# Side-chain changes in a minibinder against a bacterial cupin

The target is a bacterial Cupin 2 conserved barrel domain-containing protein.

Target sequence: MAIKKYQKHIITEFKPGLELPEFRGKPGVPNDRANFMMWLGDGVLKGSPYTEAVWLWPGAANPKGGFPQHAHEHNEIIGFFGTDTKNVYDLGGEIEFWLEDEKYMLRKSCLLFIPGGMKHCPIVFRRIDRPIFHFLMEMGGAYTEKNK

Starting binder: GGGSSEDDEENEKKFDKLAKQLKKLMLKAIKLMDKNLKKDPKLKKEAKKILKEFRKLLKERRKLSPDDQFDFDFMYTSMVFRFESAAN

Modelled complex:
């Protein structure tokens, strides 16, 4: 009936507008590997930092490694959260994550803060026994415009 | 060819070649994203060229098996998504 005044600020679906990569275009389709569930960024709401939310299913485990090591100027927060409600810190899997030249084996639900300039990745999903909720956020949306 | 081990080796070589090409392009895109793409027409033009190269690689990866396409997309293409968002 009445349209809520601020509803556009509440994202509850995958937003279109980007044509790559193909797996992002089928929210809700059954998948035993990963669901790129939703994203938010400047292209969805002007000024928003970029963020994405992903479900990692057991089929996403892959010893070949993944996203290549890199660094960027914006700060980044990365989260990995297990889903065992009776053991709230257990990740339910094992994620290999590189910070600079050091390897970290993540077995607990965690947040990572990656300051600008720090090399990070590769990331390797060694084992996923239960669904893992994953998100990231790049910090730097409209901040640069404020400091002009 | 068919389901021989020679076909599996050829498919792995195709995957590795595409992944190497995409990795190089992703690193270029990352460096460009550290700049203010939306306010500089030169940078927007460069970003469009990089996006065109990404599209070409994504078309080629469609020749991989469905499982290899998923692995390729999952491992390497999330930065393409971020880059496109920053460029538009």
């Amino acid at each position: 009936m009445a349209i809520k005044k601020y509803q556009k600020h509440i994202i509850t679906e995958f937003k279109p507008g980007l044509e790559l990569p193909e797996f992002r275009g089928k929210p809700g389709v059954p998948n035993d590997r990963a669901n790129f569930m939703m994203w938010l960024g400047d292209g969805v709401l002007k000024g928003s930092p970029y963020t994405e939310a992903v479900w990692l299913w057991p089929g996403a485990a892959n010893p070949k490694g993944g996203f290549p090591q890199h660094a960027h100027e914006h700060n980044e927060i990365i989260g990995f959260f297990g889903t065992d409600t009776k053991n709230v810190y257990d990740l339910g899997g094992e994620i290999e994550f590189w910070l600079e030249d050091e390897k970290y084996m993540l077995r607990k639900s965690c947040l990572l803060f990656i300051p600008g300039g720090m090399k990070h990745c590769p990331i390797v999903f060694r084992r996923i026994d239960r669904p893992i909720f994953h998100f990231l956020m790049e910090m730097g949306g409209a901040y640069t415009e404020k400091n002009k | 060819g068919g389901g021989s081990s020679e076909d599996d080796e050829e498919n792995e070589k195709k995957f590795d070649k595409l992944a190497k090409q995409l990795k190089k392009l992703m690193l270029k895109a990352i460096k460009l994203m550290d700049k203010n793409l939306k306010k500089d027409p030169k940078l927007k033009k460069e970003a469009k060229k990089i996006l065109k190269e990404f599209r070409k690689l994504l078309k080629e990866r469609r020749k991989l098996s469905p499982d290899d396409q998923f692995d390729f997309d999952f491992m390497y293409t999330s930065m393409v998504f971020r880059f496109e968002s920053a460029a538009n």

Nothing here is measured in the lab: structures are predicted, and each effect is judged by a computed interface score.

## The surface around target W39 and Y50

Step 1 makes D71→N, F81→L and F83→L in the binder's third helix. D71 forms a salt bridge with target R33, F81 lies against target F14, L18, P21, F36, W39 and Y50, and F83 has no lasting contact. The variant is superior by the score and becomes the running best, with all three changes. The binder shifts: N71 hydrogen-bonds to target N62 and the K64 and G65 backbone, L81 retains F36, W39 and Y50, and L83 stays unengaged. The smaller leucine and new hydrogen bonds may together let the helix seat better.

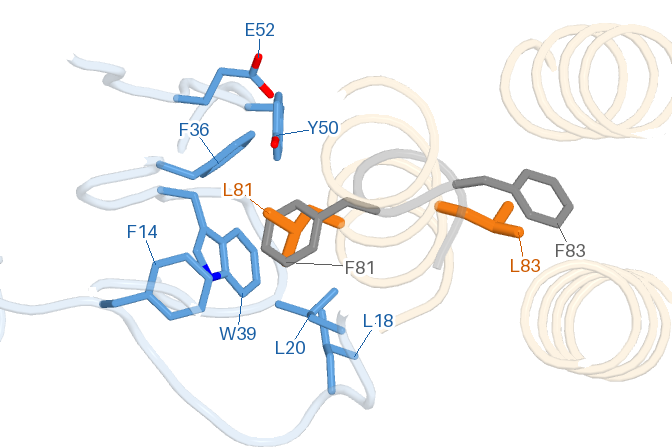
Binder changes F81→L and F83→L with target F36, W39 and Y50, showing old side chains in gray, new ones in orange and target residues in blue. Each close-up shows one of several predicted models, with close polar atoms joined by dashes; the text counts only contacts that most of the models share.

Step 2 combines R55→Q and S85→F. R55 grazes target E19, and S85 hydrogen-bonds to the target's D42 backbone. By the score, this design is inferior to the running best. Q55 brushes target P21, while F85 rests on target W39, G41 and G43. The added packing may not repay the lost hydrogen bond.

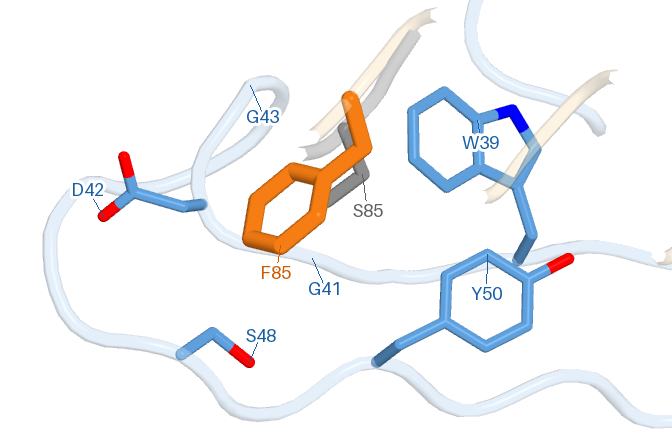
S85→F with target W39, G41, D42 and G43.

Step 3 introduces D34→E, K35→H, D73→M and L81→I. D34 hydrogen-bonds to the target's E73 backbone, K35 has no stable partner, D73 touches target P21 and F23, and L81 sits on the aromatic patch of F36, W39 and Y50. The result is inferior by the score and is dropped. M73 keeps the same neighbours, but E34 loses the hydrogen bond while remaining near E73's like charge. Branched I81 trades target F36 for F14 and L18. Either difference could contribute.

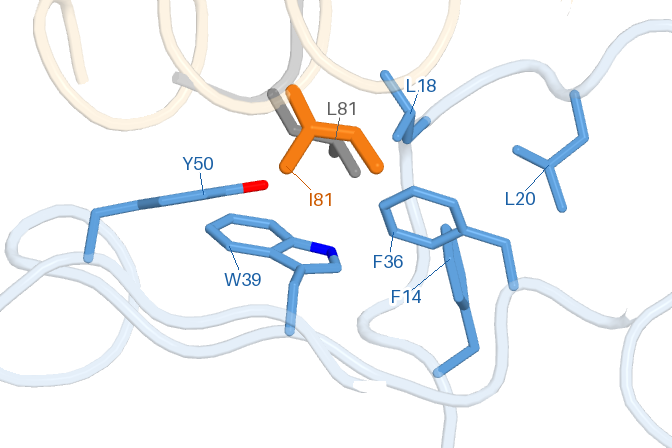
L81→I with target F14, L18, F36, W39 and Y50.

## From target R33 to E138

Step 4 pairs F70→L with Y76→E. F70 covers target R33, A34, A60 and F125, while Y76 touches target P21 and hydrogen-bonds to the E19 backbone. This pair is far inferior by the score. L70 reaches only R33 and A60, and the new glutamate has no persistent contact, so reduced packing at both sites is a likely cause.

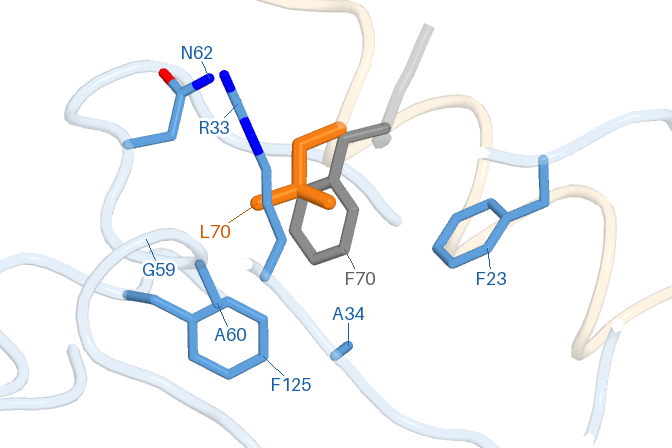
F70→L with target R33, A34, A60 and F125.

Step 5 makes E12→D, D68→G and R82→A. E12 and D68 both pair with target K64. R82 lies along target Y50 and L136 and forms salt bridges with target E76 and E138. The score rates the variant far inferior. The binder moves, D12 loses contact, G68 makes a backbone hydrogen bond to target N62, and A82 touches only Y50. Losing charge pairs at two separate sites probably matters, and glycine may also loosen the helix.

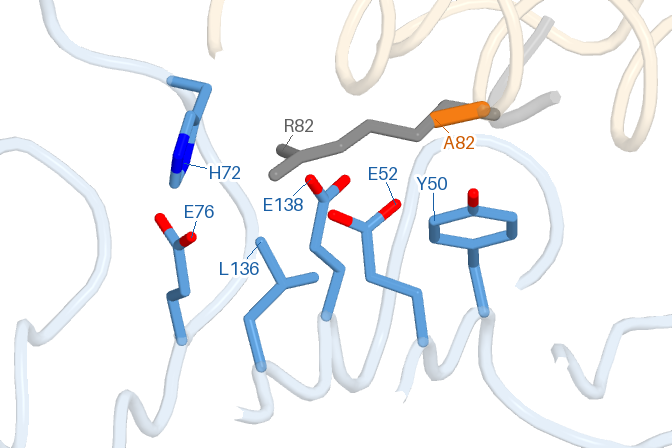
R82→A with target Y50, E76, L136 and E138.

Step 6 tries N71→S and S78→Y. N71 bonds to target N62, K64 and G65, while S78 hydrogen-bonds to target E52 and touches F67. The design is comparable by the score and is not adopted. S71 keeps the N62 and G65 bonds. Y78 contacts target Y50, E52, F67 and L136 and hydrogen-bonds to E138, but binder R82 loses target E76 and L136. Gains and losses may cancel.

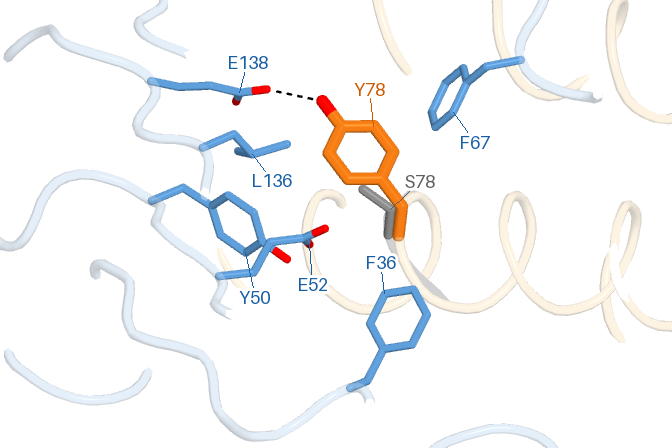
S78→Y with target Y50, E52, F67, L136 and E138.

## The aromatic patch and the target's flanking loops

Step 7 brings together K23→M, R55→N, P66→V and L81→E. K23 rests on target P68, R55 skims target E19, P66 makes a backbone hydrogen bond to target R33, and L81 occupies the aromatic patch. The combination is far inferior by the score, and no reliable placement is predicted. Burying a carboxylate among aromatic rings is one plausible cost.

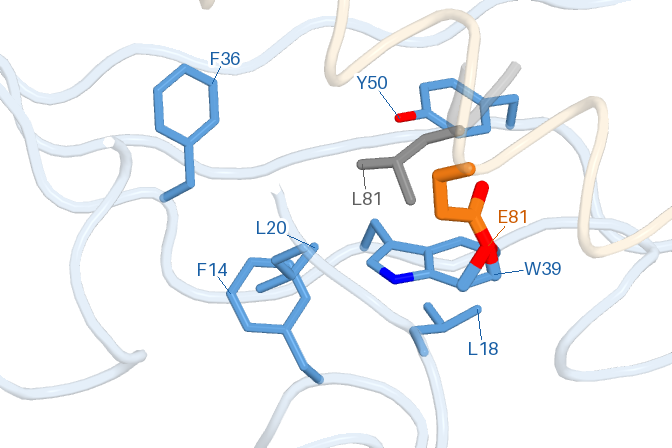
L81→E with target F36, W39 and Y50.

Step 8 makes R55→A, L58→A and S85→T. The old residues respectively graze target E19, contact P21 and bond to the D42 backbone. An inferior score leaves the running best in place. The binder shifts, with A55 out of contact, A58 on target F23 and T85 on target W39 without the D42 bond. Binder S78 also loses its bond to target E52. Trimming helix 2 may unsettle the neighbouring third helix.

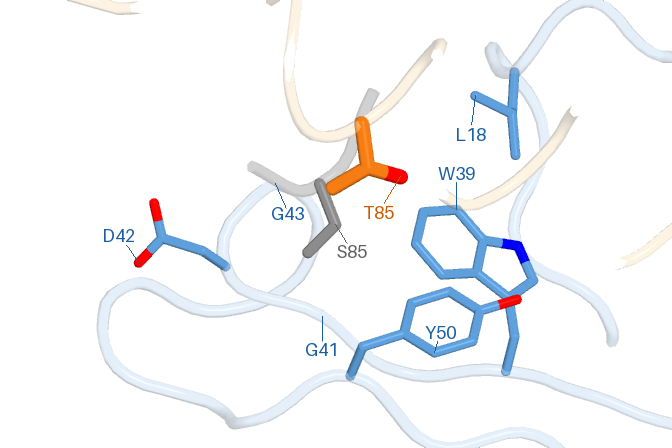
S85→T with target W39, G41, D42 and G43.

Step 9 tests D34→L, D68→Q and L81→Y, at residues that engage target E73, K64 and the aromatic patch. By the score it is far inferior, with no dependable model of the complex. Leucine cannot make the side-chain hydrogen bond, glutamine lacks the charge, and tyrosine may be too bulky or polar, but their effects cannot be separated.

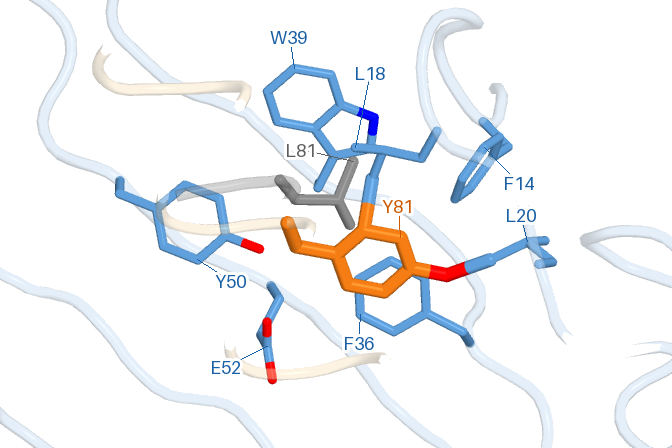
L81→Y with target F36, W39 and Y50.

## Target K64, F67 and the strand surface

Step 10 applies D68→W, F74→N, R82→H and E84→L. D68 pairs with target K64, F74 lies on target F36, V54 and F125, R82 pairs with target E76 and E138, and E84 touches target L18. The variant scores as far inferior, and its position on the target is uncertain. A small amide probably suits the hydrophobic site poorly, and the salt bridges are likely lost too.

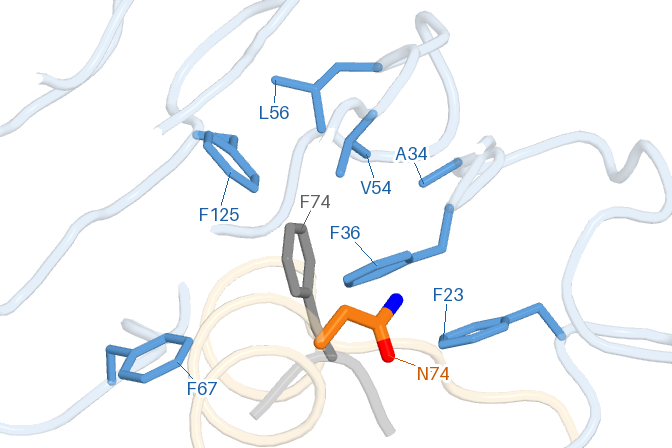
F74→N, laid onto the earlier design's pose, with target F36, V54 and F125.

Step 11 makes E12→M, D68→F and R82→E, replacing both partners of target K64 and the arginine beside target E76 and E138. This too is far inferior by the score, without a trustworthy pose. K64 would lose its counter-charges, and E82 would be expected to repel the target's glutamates.

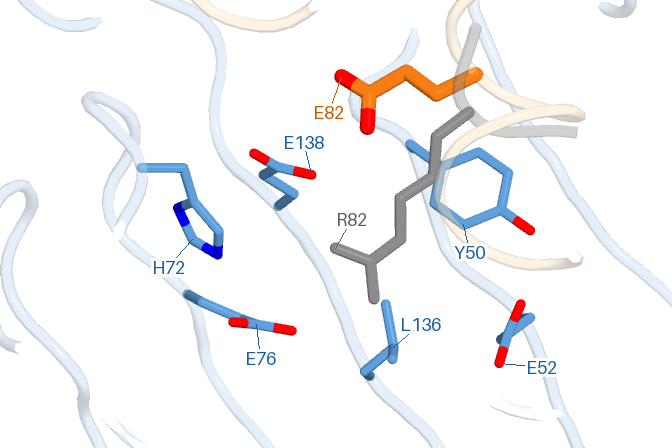
R82→E with target Y50, E76 and E138.

Step 12 combines D34→H, F74→M and Y76→W. D34 bonds to target E73, F74 contacts target F36, V54 and F125, and Y76 engages target E19 and P21. The score places it as inferior to the running best. H34 touches target H72 and H74, M74 only target A34, and W76 nothing consistently. Methionine seems to fill the site less well than phenylalanine, though all three positions lose their earlier contacts.

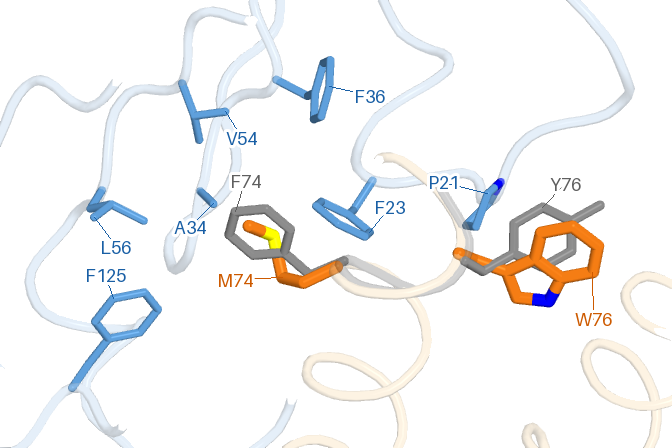
F74→M and Y76→W with target P21, A34, F36, V54 and F125.

Step 13 introduces K23→E, M26→I, M75→D and L81→P. K23 touches target P68, M26 spans target F67, P68 and H70, M75 lies on F67, and L81 is on the aromatic patch. The outcome is far inferior by the score, and the binder cannot be placed with confidence. Proline probably disrupts helix 3, while aspartate is a poor partner for a phenyl ring.

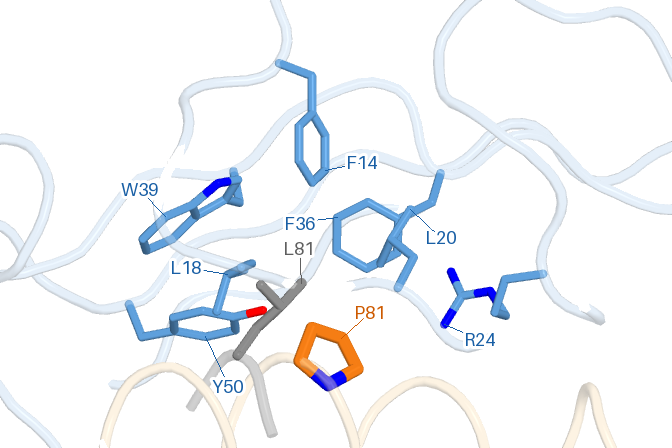
L81→P with target F36, W39 and Y50.

Step 14 makes E12→D, K35→R and F70→R. E12 pairs with target K64, K35 has no regular partner, and F70 covers target R33, A34, A60 and F125. The design proves inferior by the score. D12 keeps the salt bridge and R35 remains free, whereas R70 touches only R33, a like charge. Lost packing and repulsion at 70 are the likeliest explanation.

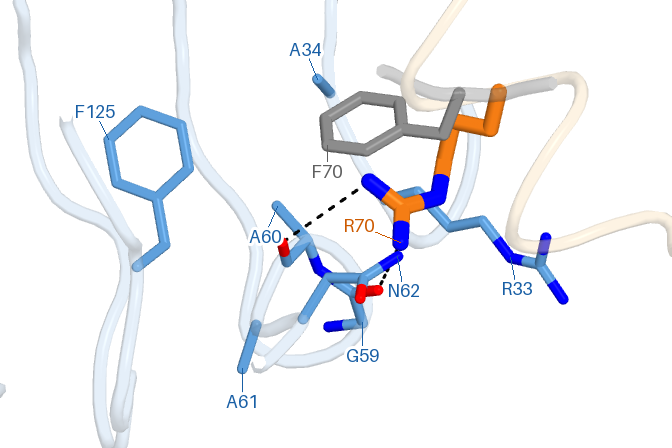
F70→R with target R33, A34, A60 and F125.

Step 15 tries D34→K, D73→R and M75→D, whose old residues contact target E73, the P21 and F23 pair, and F67, respectively. By the score the variant is far inferior, and no convincing pose emerges. As in step 13, a charge replaces the methionine beside F67, which may be costly, though neither step isolates it.

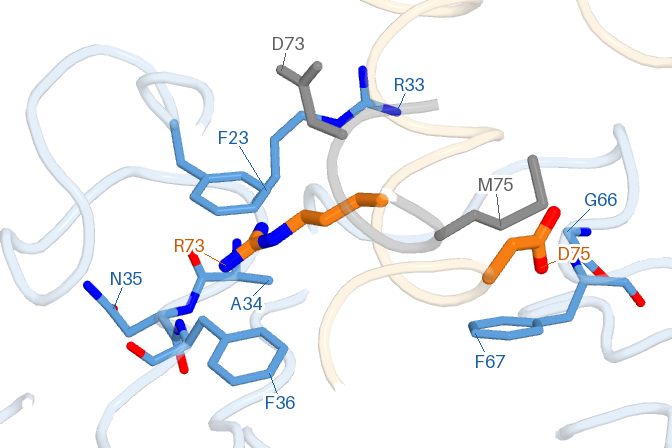
M75→D and D73→R, laid onto the earlier design's pose, with target F23, G66 and F67.

## Around target D42, R33 and K64

Step 16 makes Q21→K, N36→P, R82→K and S85→N. Q21 has no lasting contact and N36 just reaches target N147. R82 pairs with target E76 and E138, and S85 bonds to the target's D42 backbone. The variant is superior by the score, and all four changes enter the running best. K21 and P36 stay clear of the target. K82 keeps the E138 salt bridge and packing on Y50 and L136. N85 bonds to the D42 and G43 backbone and touches W39, G41 and Y50. Its amide may help by adding packing while preserving the hydrogen bond that phenylalanine and threonine lost.

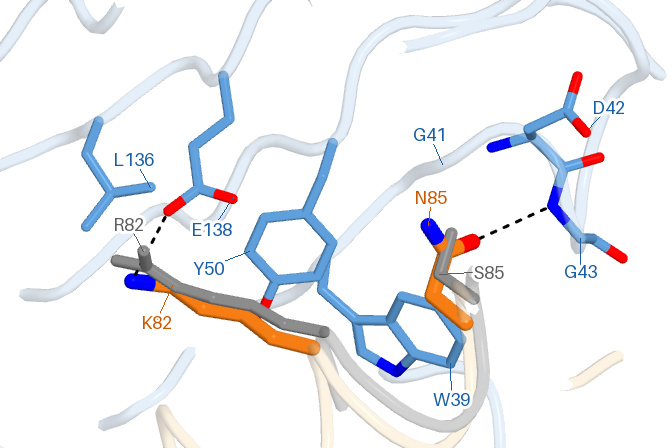
R82→K and S85→N with target W39, D42, G43, Y50 and E138.

Step 17 pairs F70→L with L81→F. F70 now contacts target R33, A34 and A60, and L81 contacts target F14, W39 and Y50. The pair is far inferior by the score and is discarded. L70 retains only R33, F81 exchanges Y50 for target L20, and binder N71 loses its bond to target N62. The resemblance to step 4 suggests that leucine underfills site 70, although F81 may share the cost.

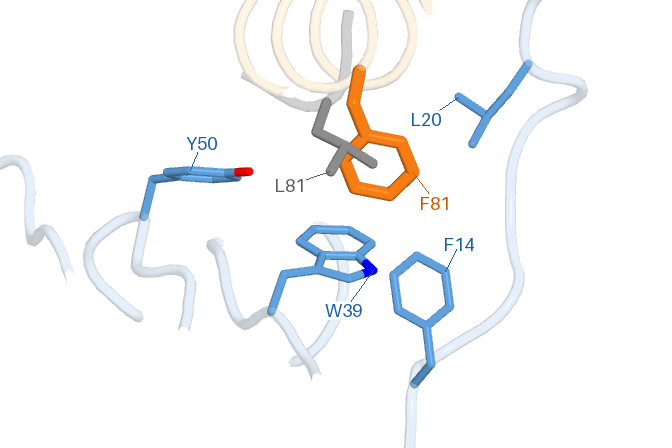
L81→F with target F14, L20, W39 and Y50.

Step 18 makes F15→Y and F54→M, at positions without stable target contacts. The score finds this design superior, and both changes are kept. Y15 lies against target K64, while M54 remains off the interface. Binder L27, F70 and F74 gain target P68, F23 and A34, respectively, while M26 loses target H70 and I30 loses H72. A small repacking of the helices may be responsible, but the contacts do not settle the cause.

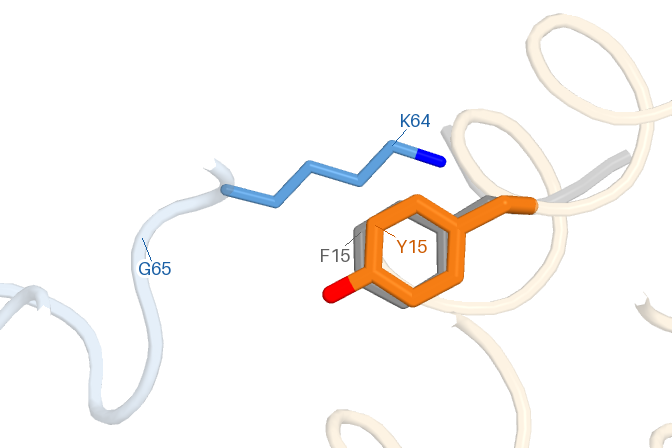
F15→Y with target K64 and G65.

## What the predictions favor

The best design carries the changes from steps 1, 16 and 18 and is far superior to the start by the score.

Final binder: GGGSSEDDEENEKKYDKLAKKLKKLMLKAIKLMDKPLKKDPKLKKEAKKILKEMRKLLKERRKLSPDDQFNFDFMYTSMVLKLENAAN

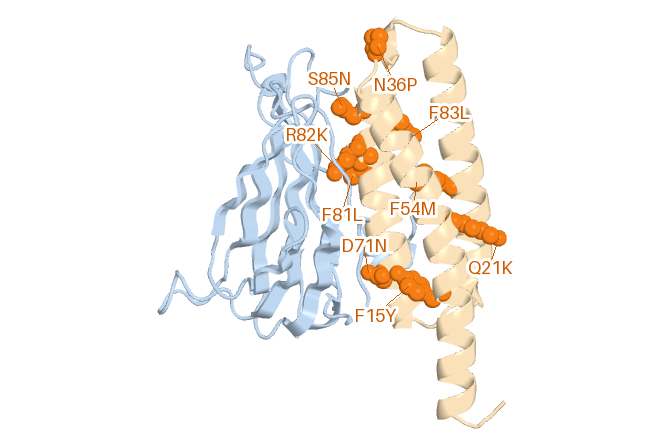
The final complex, with the target in pale blue, the binder in pale orange and side chains that differ from the start as orange spheres.

Helix 3 carries most of the modelled interface. Because changes always come in groups, each positional preference is an inference. The predictions favor phenylalanine at binder 70, against target R33, A34 and A60, and at 74, against target F36, V54 and F125. They also favor methionine at 75 beside target F67, tyrosine at 76 beside target P21, and leucine at 81 on target W39 and Y50.

Around this core, they favor an acid at binder 68 for target K64, a long basic side chain at 82 for target E138, and asparagine at 85 for the target's D42 and G43 backbone. Small, neutral hydrogen-bonding residues appear to suit 71. Helix 1 adds M26 on target F67 and P68, D34 at the target's E73 backbone, and Y15 on target K64.

The predictions argue against replacing either core phenylalanine, putting a charge at 75 or 81, placing proline or an aromatic ring at 81, and removing the charges at 68 and 82.